Our target is 5-carboxymethyl-2-hydroxymuconate isomerase from Endozoicomonas. The site is a patch of loops and adjoining helices, and a 91-residue minibinder meets it mainly with its first and third helices.

The target sequence: MPHCIIEYSADIEQKYSIKELVSGIHQGALESGLFRAEDIKSRAFPCEYFQTAAPDQSFVHVTVRIMKGRTPAQKKGLSQKVLSAAEQIIPDVNILTVEILDIDTDSYSKRVVRKQCE

The starting binder: QYAFLDPSLSAEERAQRLSNYIADEYENGFPDSSPEQLQAALEENEKIYASYEKMKRQYPAENEATAREQRAIMKNFREYIEDLRRKLAAQ

Here is the predicted structure of the unmutated complex.
Amino acid sequence: MPHCIIEYSADIEQKYSIKELVSGIHQGALESGLFRAEDIKSRAFPCEYFQTAAPDQSFVHVTVRIMKGRTPAQKKGLSQKVLSAAEQIIPDVNILTVEILDIDTDSYSKRVVRKQCE
Amino acid sequence: QYAFLDPSLSAEERAQRLSNYIADEYENGFPDSSPEQLQAALEENEKIYASYEKMKRQYPAENEATAREQRAIMKNFREYIEDLRRKLAAQ
Repeated sequence: MPHCIIEYSADIEQKYSIKELVSGIHQGALESGLFRAEDIKSRAFPCEYFQTAAPDQSFVHVTVRIMKGRTPAQKKGLSQKVLSAAEQIIPDVNILTVEILDIDTDSYSKRVVRKQCE
Repeated sequence: QYAFLDPSLSAEERAQRLSNYIADEYENGFPDSSPEQLQAALEENEKIYASYEKMKRQYPAENEATAREQRAIMKNFREYIEDLRRKLAAQ
């Protein structure tokens, strides 16, 4: 963990690089100081079909799924770091939201494969 | 040893390091441990908890915000120890 999951109104692709958005949010999570660089995984998904309060109102919603063991203040700081990082990339997106979610540790499974390469 | 027991670090840094330790324990130890490993982890973490409590008394937090954070992290650590007990009991 963590996993940064970015859902965005697809219209923003006309103005913004999604690759840069993913990279910026990934860097925001790293700069929180809560995670090792190798543990962060970030991705984005376009919402091809969406409805908001207005025809031209765009949105980005970021979910950061984390392991248990963080305090309310650490989670608030994390959401603010991620929000601030995204704002730098997408200043004209109408609605930007970030939520932090603890995963269910009892059902969590992980497997890592080490590559035998140079 | 554990960075969160190092008196040369600030109380704020020790608290953050303990938070990192708890998250690592949930991710890397907790899911796949045998009953024997769970029992060993429970005993070790009870000792670590007692050591951190002693450290907190001997080296008070720099300010009230840090003291509150230490209490919140210690509550999370107690929760982790209880989760170890629960998982062991389910074996």

The target's loop from M67 to T71 runs through the site, offering a greasy methionine, exposed backbone and the positive charges of K68 and R70. Nearby lie its M1, G33, L34 and Q74, and the stretch from T105 to K110. Every structure and outcome here is computed rather than measured, so real binding may differ. We compare each design with the working design, the best so far, beginning with the starting binder.

Would E to K at positions 69 and 79 leave the binder holding the target any differently? Yes, far more weakly, by prediction. In helix 3, the binder's E69 hydrogen bonds to target T71, and its E79 forms a salt bridge with target K68. The lysines lose both interactions, and the one at 79 puts positive charge beside K68, plausibly turning attraction into repulsion.

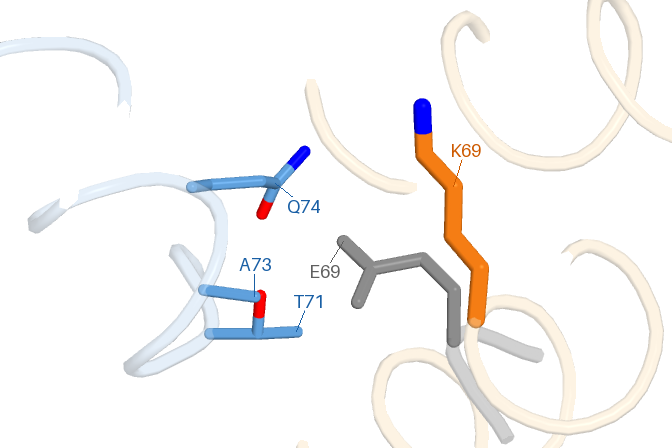
E to K at position 69 beside target T71, A73 and Q74, with the old side chain gray, the new one orange and target residues blue. These views use one predicted model apiece and draw its polar contacts as dashes; the discussion ignores those that don't recur across predictions.

If we adopt P to N at position 31 and A to D at position 72, are they worth keeping? Yes, predicted binding improves. The binder's loop proline only grazes target Y108, whereas asparagine, whose amide can donate hydrogen bonds, engages the backbone of T105 and Y108. In helix 3, aspartate keeps alanine's contact with target T71 and adds P72. Either edit could be responsible, and both enter the working design.

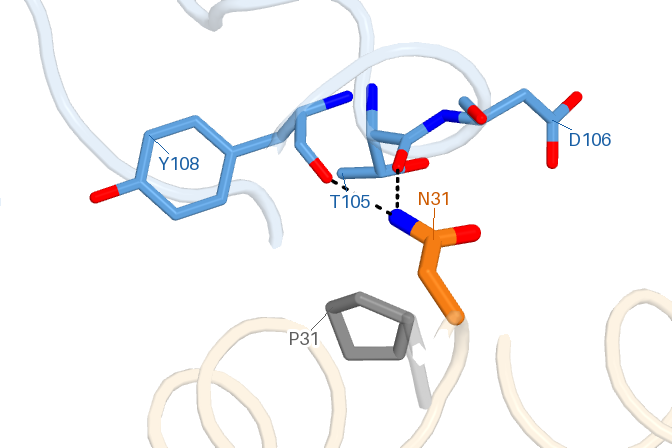
P to N at position 31, with target T105, D106 and Y108.

Suppose we could order a design with A to P at position 3 and A to V at position 23. Is it expected to bind better or worse? Neither, it's about the same. Position 3 has no lasting contact either way. Valine in helix 1 reaches beyond target M67 to G69 and R70, but the binder's I22 leaves G69 and hydrogen bonds disappear elsewhere, so gains and losses may cancel. We keep neither edit.

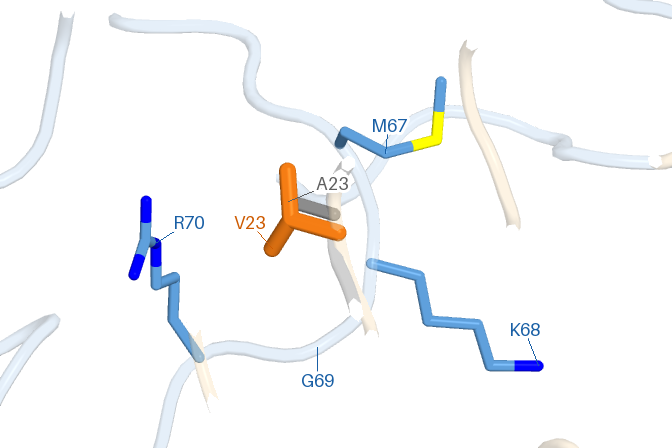
A to V at position 23, with target M67, K68, G69 and R70.

How do you rate Y to S at position 26 with N to I at position 31: helps, hurts or neutral? It hurts badly in the prediction. The binder's tyrosine lies against target M67, K68 and T105, while little serine scarcely reaches M67. Isoleucine has no polar side-chain group to replace asparagine's bonds to the target backbone. Both losses probably matter.

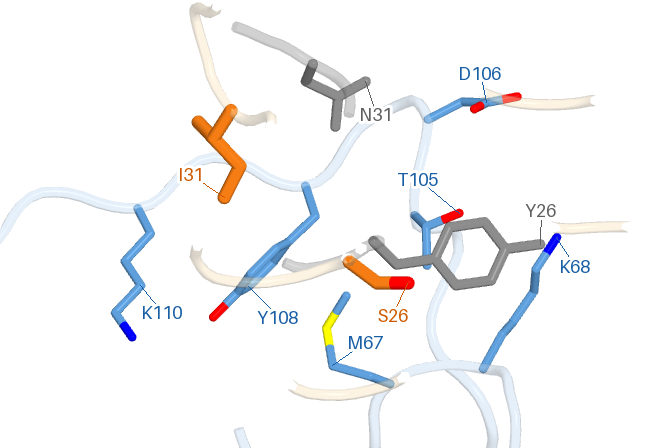
Y to S at position 26 and N to I at position 31, with target M67, K68, T105 and Y108.

Does N to H at both positions 20 and 28 represent an improvement? No, a large predicted regression. Position 20 trades its hydrogen bond to target R70 for contacts with G33 and L34, and position 28 loses its bond to target K110. The binder's S19 also lets go of R70. The new contacts seem a poor exchange.

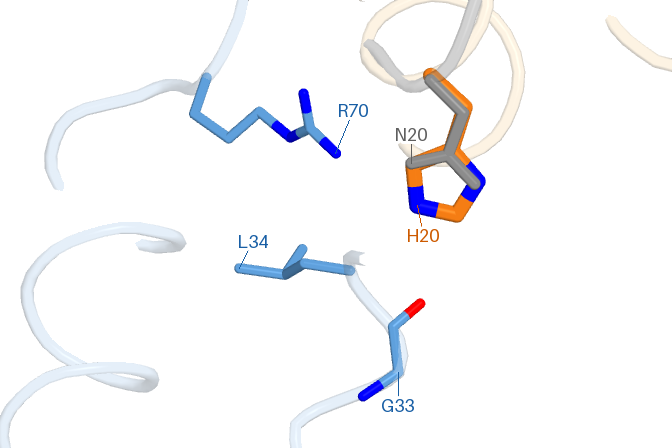
N to H at position 20, with target G33, L34 and R70.

How would you describe the impact of A to D at position 23 with K to P at position 87? Strongly negative, as modelled. Aspartate gains a salt bridge with target R70 but gives up M67. Position 87 makes no stable contact before or after, yet proline tends to break helices and may disturb helix 3. A new salt bridge does not guarantee a better design.

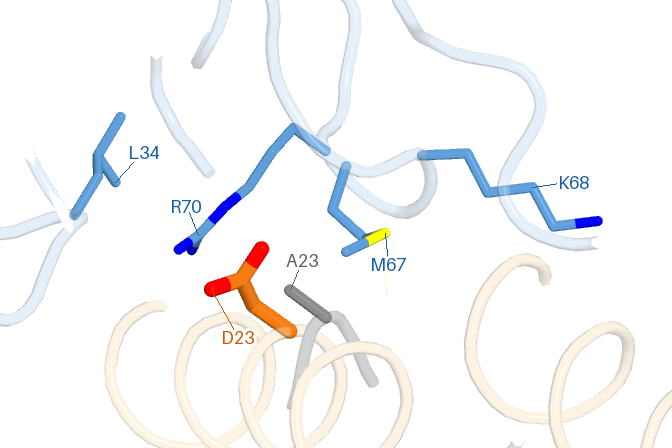
A to D at position 23, with target L34, M67, K68 and R70.

Would S to T at position 19 and I to V at position 22 change binding? Yes, it is predicted to be much weaker. Threonine keeps serine's hydrogen bond to target Q74 but loses those to R70, as does the binder's neighboring N20. The shorter valine only brushes target G69. This part of helix 1 appears to fit too closely for even a conservative pair of edits.

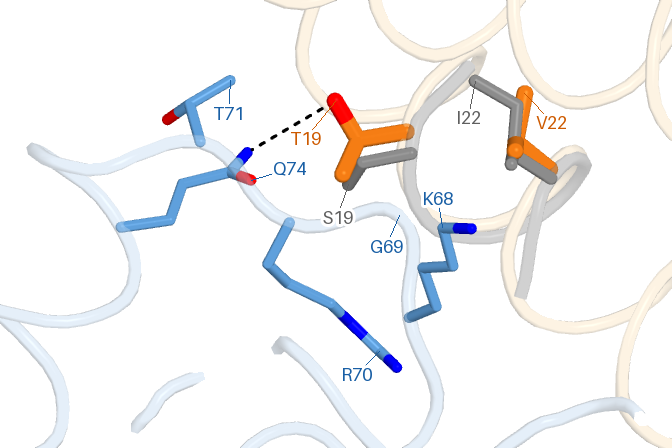
S to T at position 19 and I to V at position 22, with target G69, R70 and Q74.

If we make Q to F at position 16 and R to E at position 71, should they stay? No, computed binding declines. Phenylalanine rests against target G33 and L34 but cannot make glutamine's hydrogen bond to the G33 backbone. Binder position 71 has no persistent contact, though reversing its charge could act indirectly. We cannot separate the two effects.

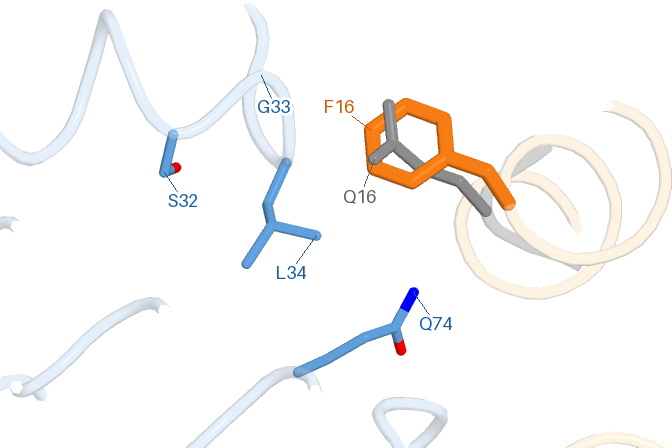
Q to F at position 16, with target S32, G33, L34 and Q74.

Before ordering N to E at position 28 with E to T at position 69, should we expect better or worse binding? Worse; the prediction drops steeply. The binder's E28 forms salt bridges with target R36 and K110, but its T69 loses the hydrogen bonds to target T71 and Q74. Threonine is probably too short, and that loss may outweigh the new charge pairs.

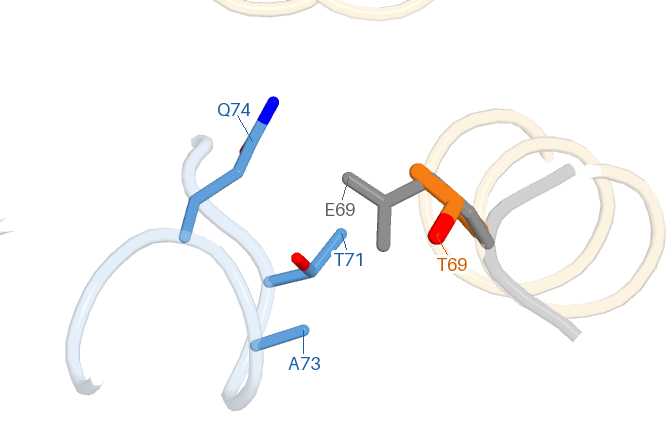
E to T at position 69, with target T71, A73 and Q74.

Do D to N at position 72 and R to K at position 86 help, hurt or do nothing? They hurt predicted binding. Asparagine stays on target T71 but leaves P72. Lysine, though still positive, loses arginine's salt bridge to target D106, perhaps because its reach is shorter.

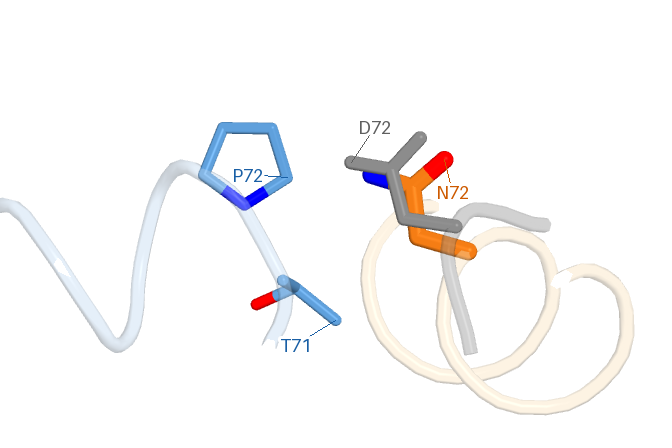
D to N at position 72, with target T71 and P72.

Is E to D at position 27 with D to S at position 83 an improvement? No, it is computed to be a major step back. The binder's E27 nestles among target M1, M67, Y108 and K110. Aspartate, one carbon shorter, keeps the K110 salt bridge but loses M1 and sits near the target's negative D39. Serine at 83, meanwhile, gives up a salt bridge to target K68.

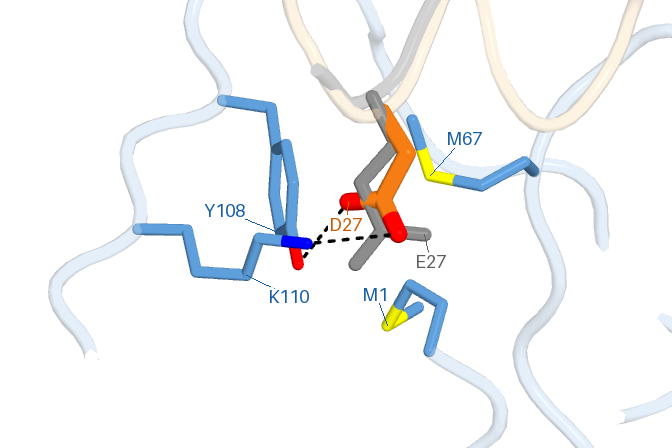
E to D at position 27, with target M1, M67, Y108 and K110.

What is the impact of N to D at position 20 with E to W at position 27? Negative, the prediction suggests. Aspartate turns a hydrogen bond with target R70 into a salt bridge. Tryptophan covers the same target residues as glutamate but lacks its salt bridge to K110 and its hydrogen bonds to M1 and Y108. Bulk alone seems not to satisfy this spot.

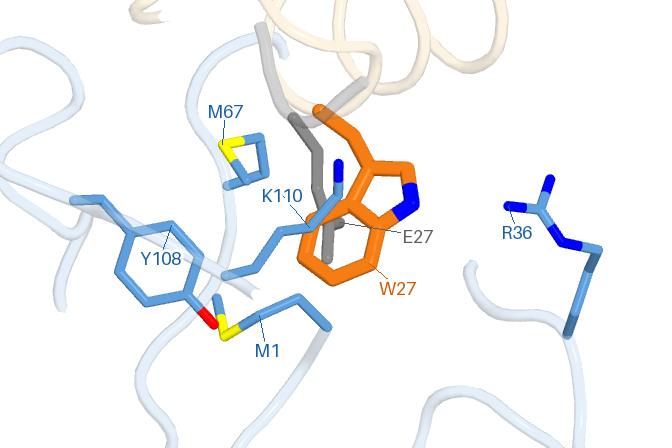
E to W at position 27, with target M1, R36, M67, Y108 and K110.

Would Y to F at position 26 and I to L at position 73 make any difference? Yes, modelled binding is far weaker. Phenylalanine keeps tyrosine's partners and adds target G69, while leucine still touches target T71, so the direct contacts don't explain it. Elsewhere the binder's I22, A23 and N31 lose contacts, which may signal a shift in its seating.

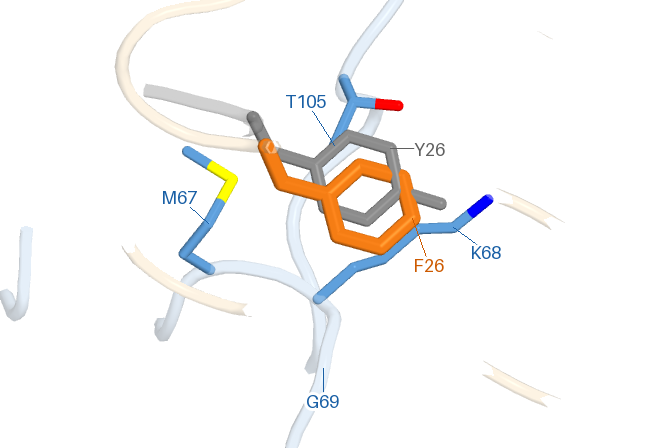
Y to F at position 26, with target M67, K68, G69 and T105.

Are A to K at position 15 and N to D at position 76 worth adopting? No, expected binding falls sharply. Position 15 loses only a glancing contact with target Q74. The binder's N76, however, hydrogen bonds to the backbone of target G69 and R70, whereas aspartate merely leans on G69. Its inability to donate a hydrogen bond is a plausible cause. The binder's E69 also comes away from target T71.

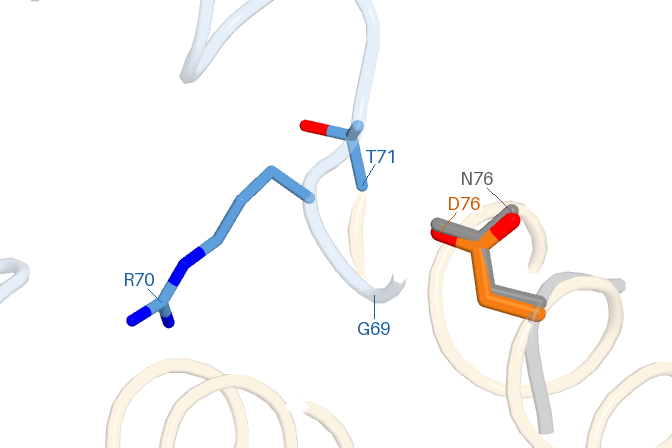
N to D at position 76, with target G69, R70 and T71.

Say we order Q to F at position 16 together with A to V at position 23. Better or worse? Better; predicted binding improves, and both edits join the working design. Valine again spreads across target M67, G69 and R70, while phenylalanine gives up the bond to target G33 and only skims the surface. Neither edit brings a gain with its earlier partner, and the contacts don't settle why they do together.

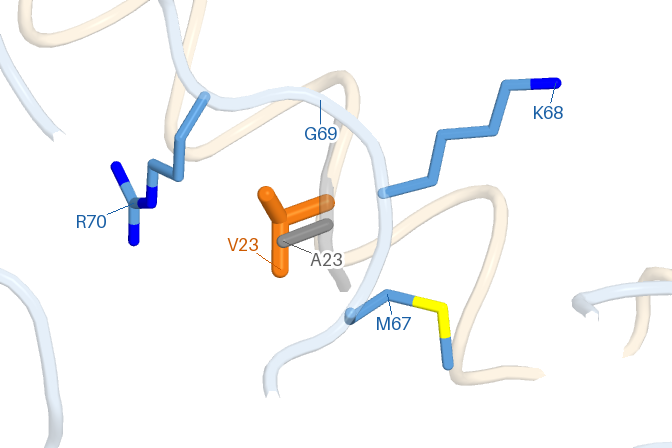
A to V at position 23, beside target M67, K68, G69 and R70.

What about E to P at position 27 with E to L at position 69: helpful, harmful or neutral? Very harmful, by prediction. The binder cannot be placed reliably, so we have no new contacts to read. The edits remove glutamates that bond to target M1, Y108, K110 and T71, and proline may also distort helix 1.

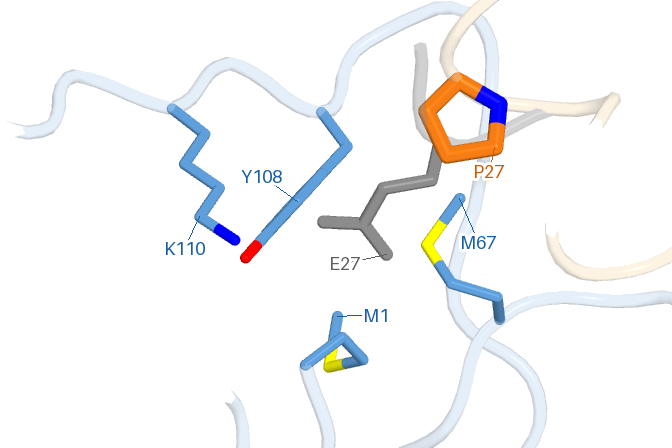
E to P at position 27, with target M1, M67, Y108 and K110.

Do S to L at position 19 and N to D at position 20 improve binding? No, they bring a large predicted setback, and the binder's placement is again uncertain. In the working design, both positions hydrogen bond to target R70, and serine also bonds to Q74. Leucine's side chain can do neither, which may contribute.

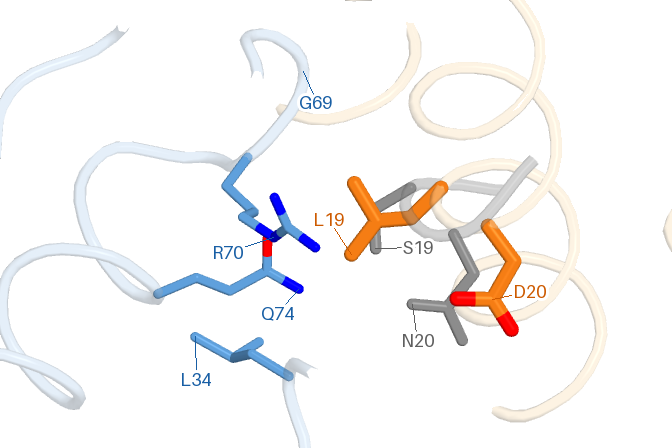
S to L at position 19 and N to D at position 20, with target L34, G69, R70 and Q74.

The best design overall carries Q to F at position 16, A to V at position 23, P to N at position 31 and A to D at position 72. It is predicted to bind far better than the start, with a confidently modelled interface.

Its sequence: QYAFLDPSLSAEERAFRLSNYIVDEYENGFNDSSPEQLQAALEENEKIYASYEKMKRQYPAENEATAREQRDIMKNFREYIEDLRRKLAAQ

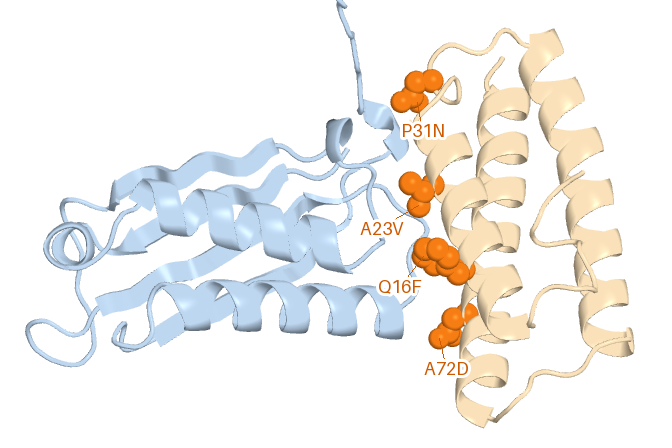
The whole final complex, with the target pale blue, the binder pale orange and side chains that differ from the start as orange spheres.

So what does this target want? Because edits come in pairs, our reading of each position is an inference. Along binder helix 1, the predictions favor small polar S19 and N20 facing target R70, isoleucine at 22, compact nonpolar V23 in combination with F16, and Y26 against target M67 and K68. They favor E27 for both its reach to target M1 and its charge beside K110. In the following loop, they favor asparagines, at 28 for target K110 and at 31 for the backbone of T105 and Y108.

Along helix 3, the predictions favor E69, D72 and I73 around target T71, an amide at 76 for the target's loop backbone, acids at 79 and 83 for target K68, and arginine at 86 for target D106. They disfavor positive charge beside K68, proline in these helices, shortened side chains at the main contacts, and trading away established hydrogen bonds at 19, 27, 31 and 76, even when the replacement looks chemically similar.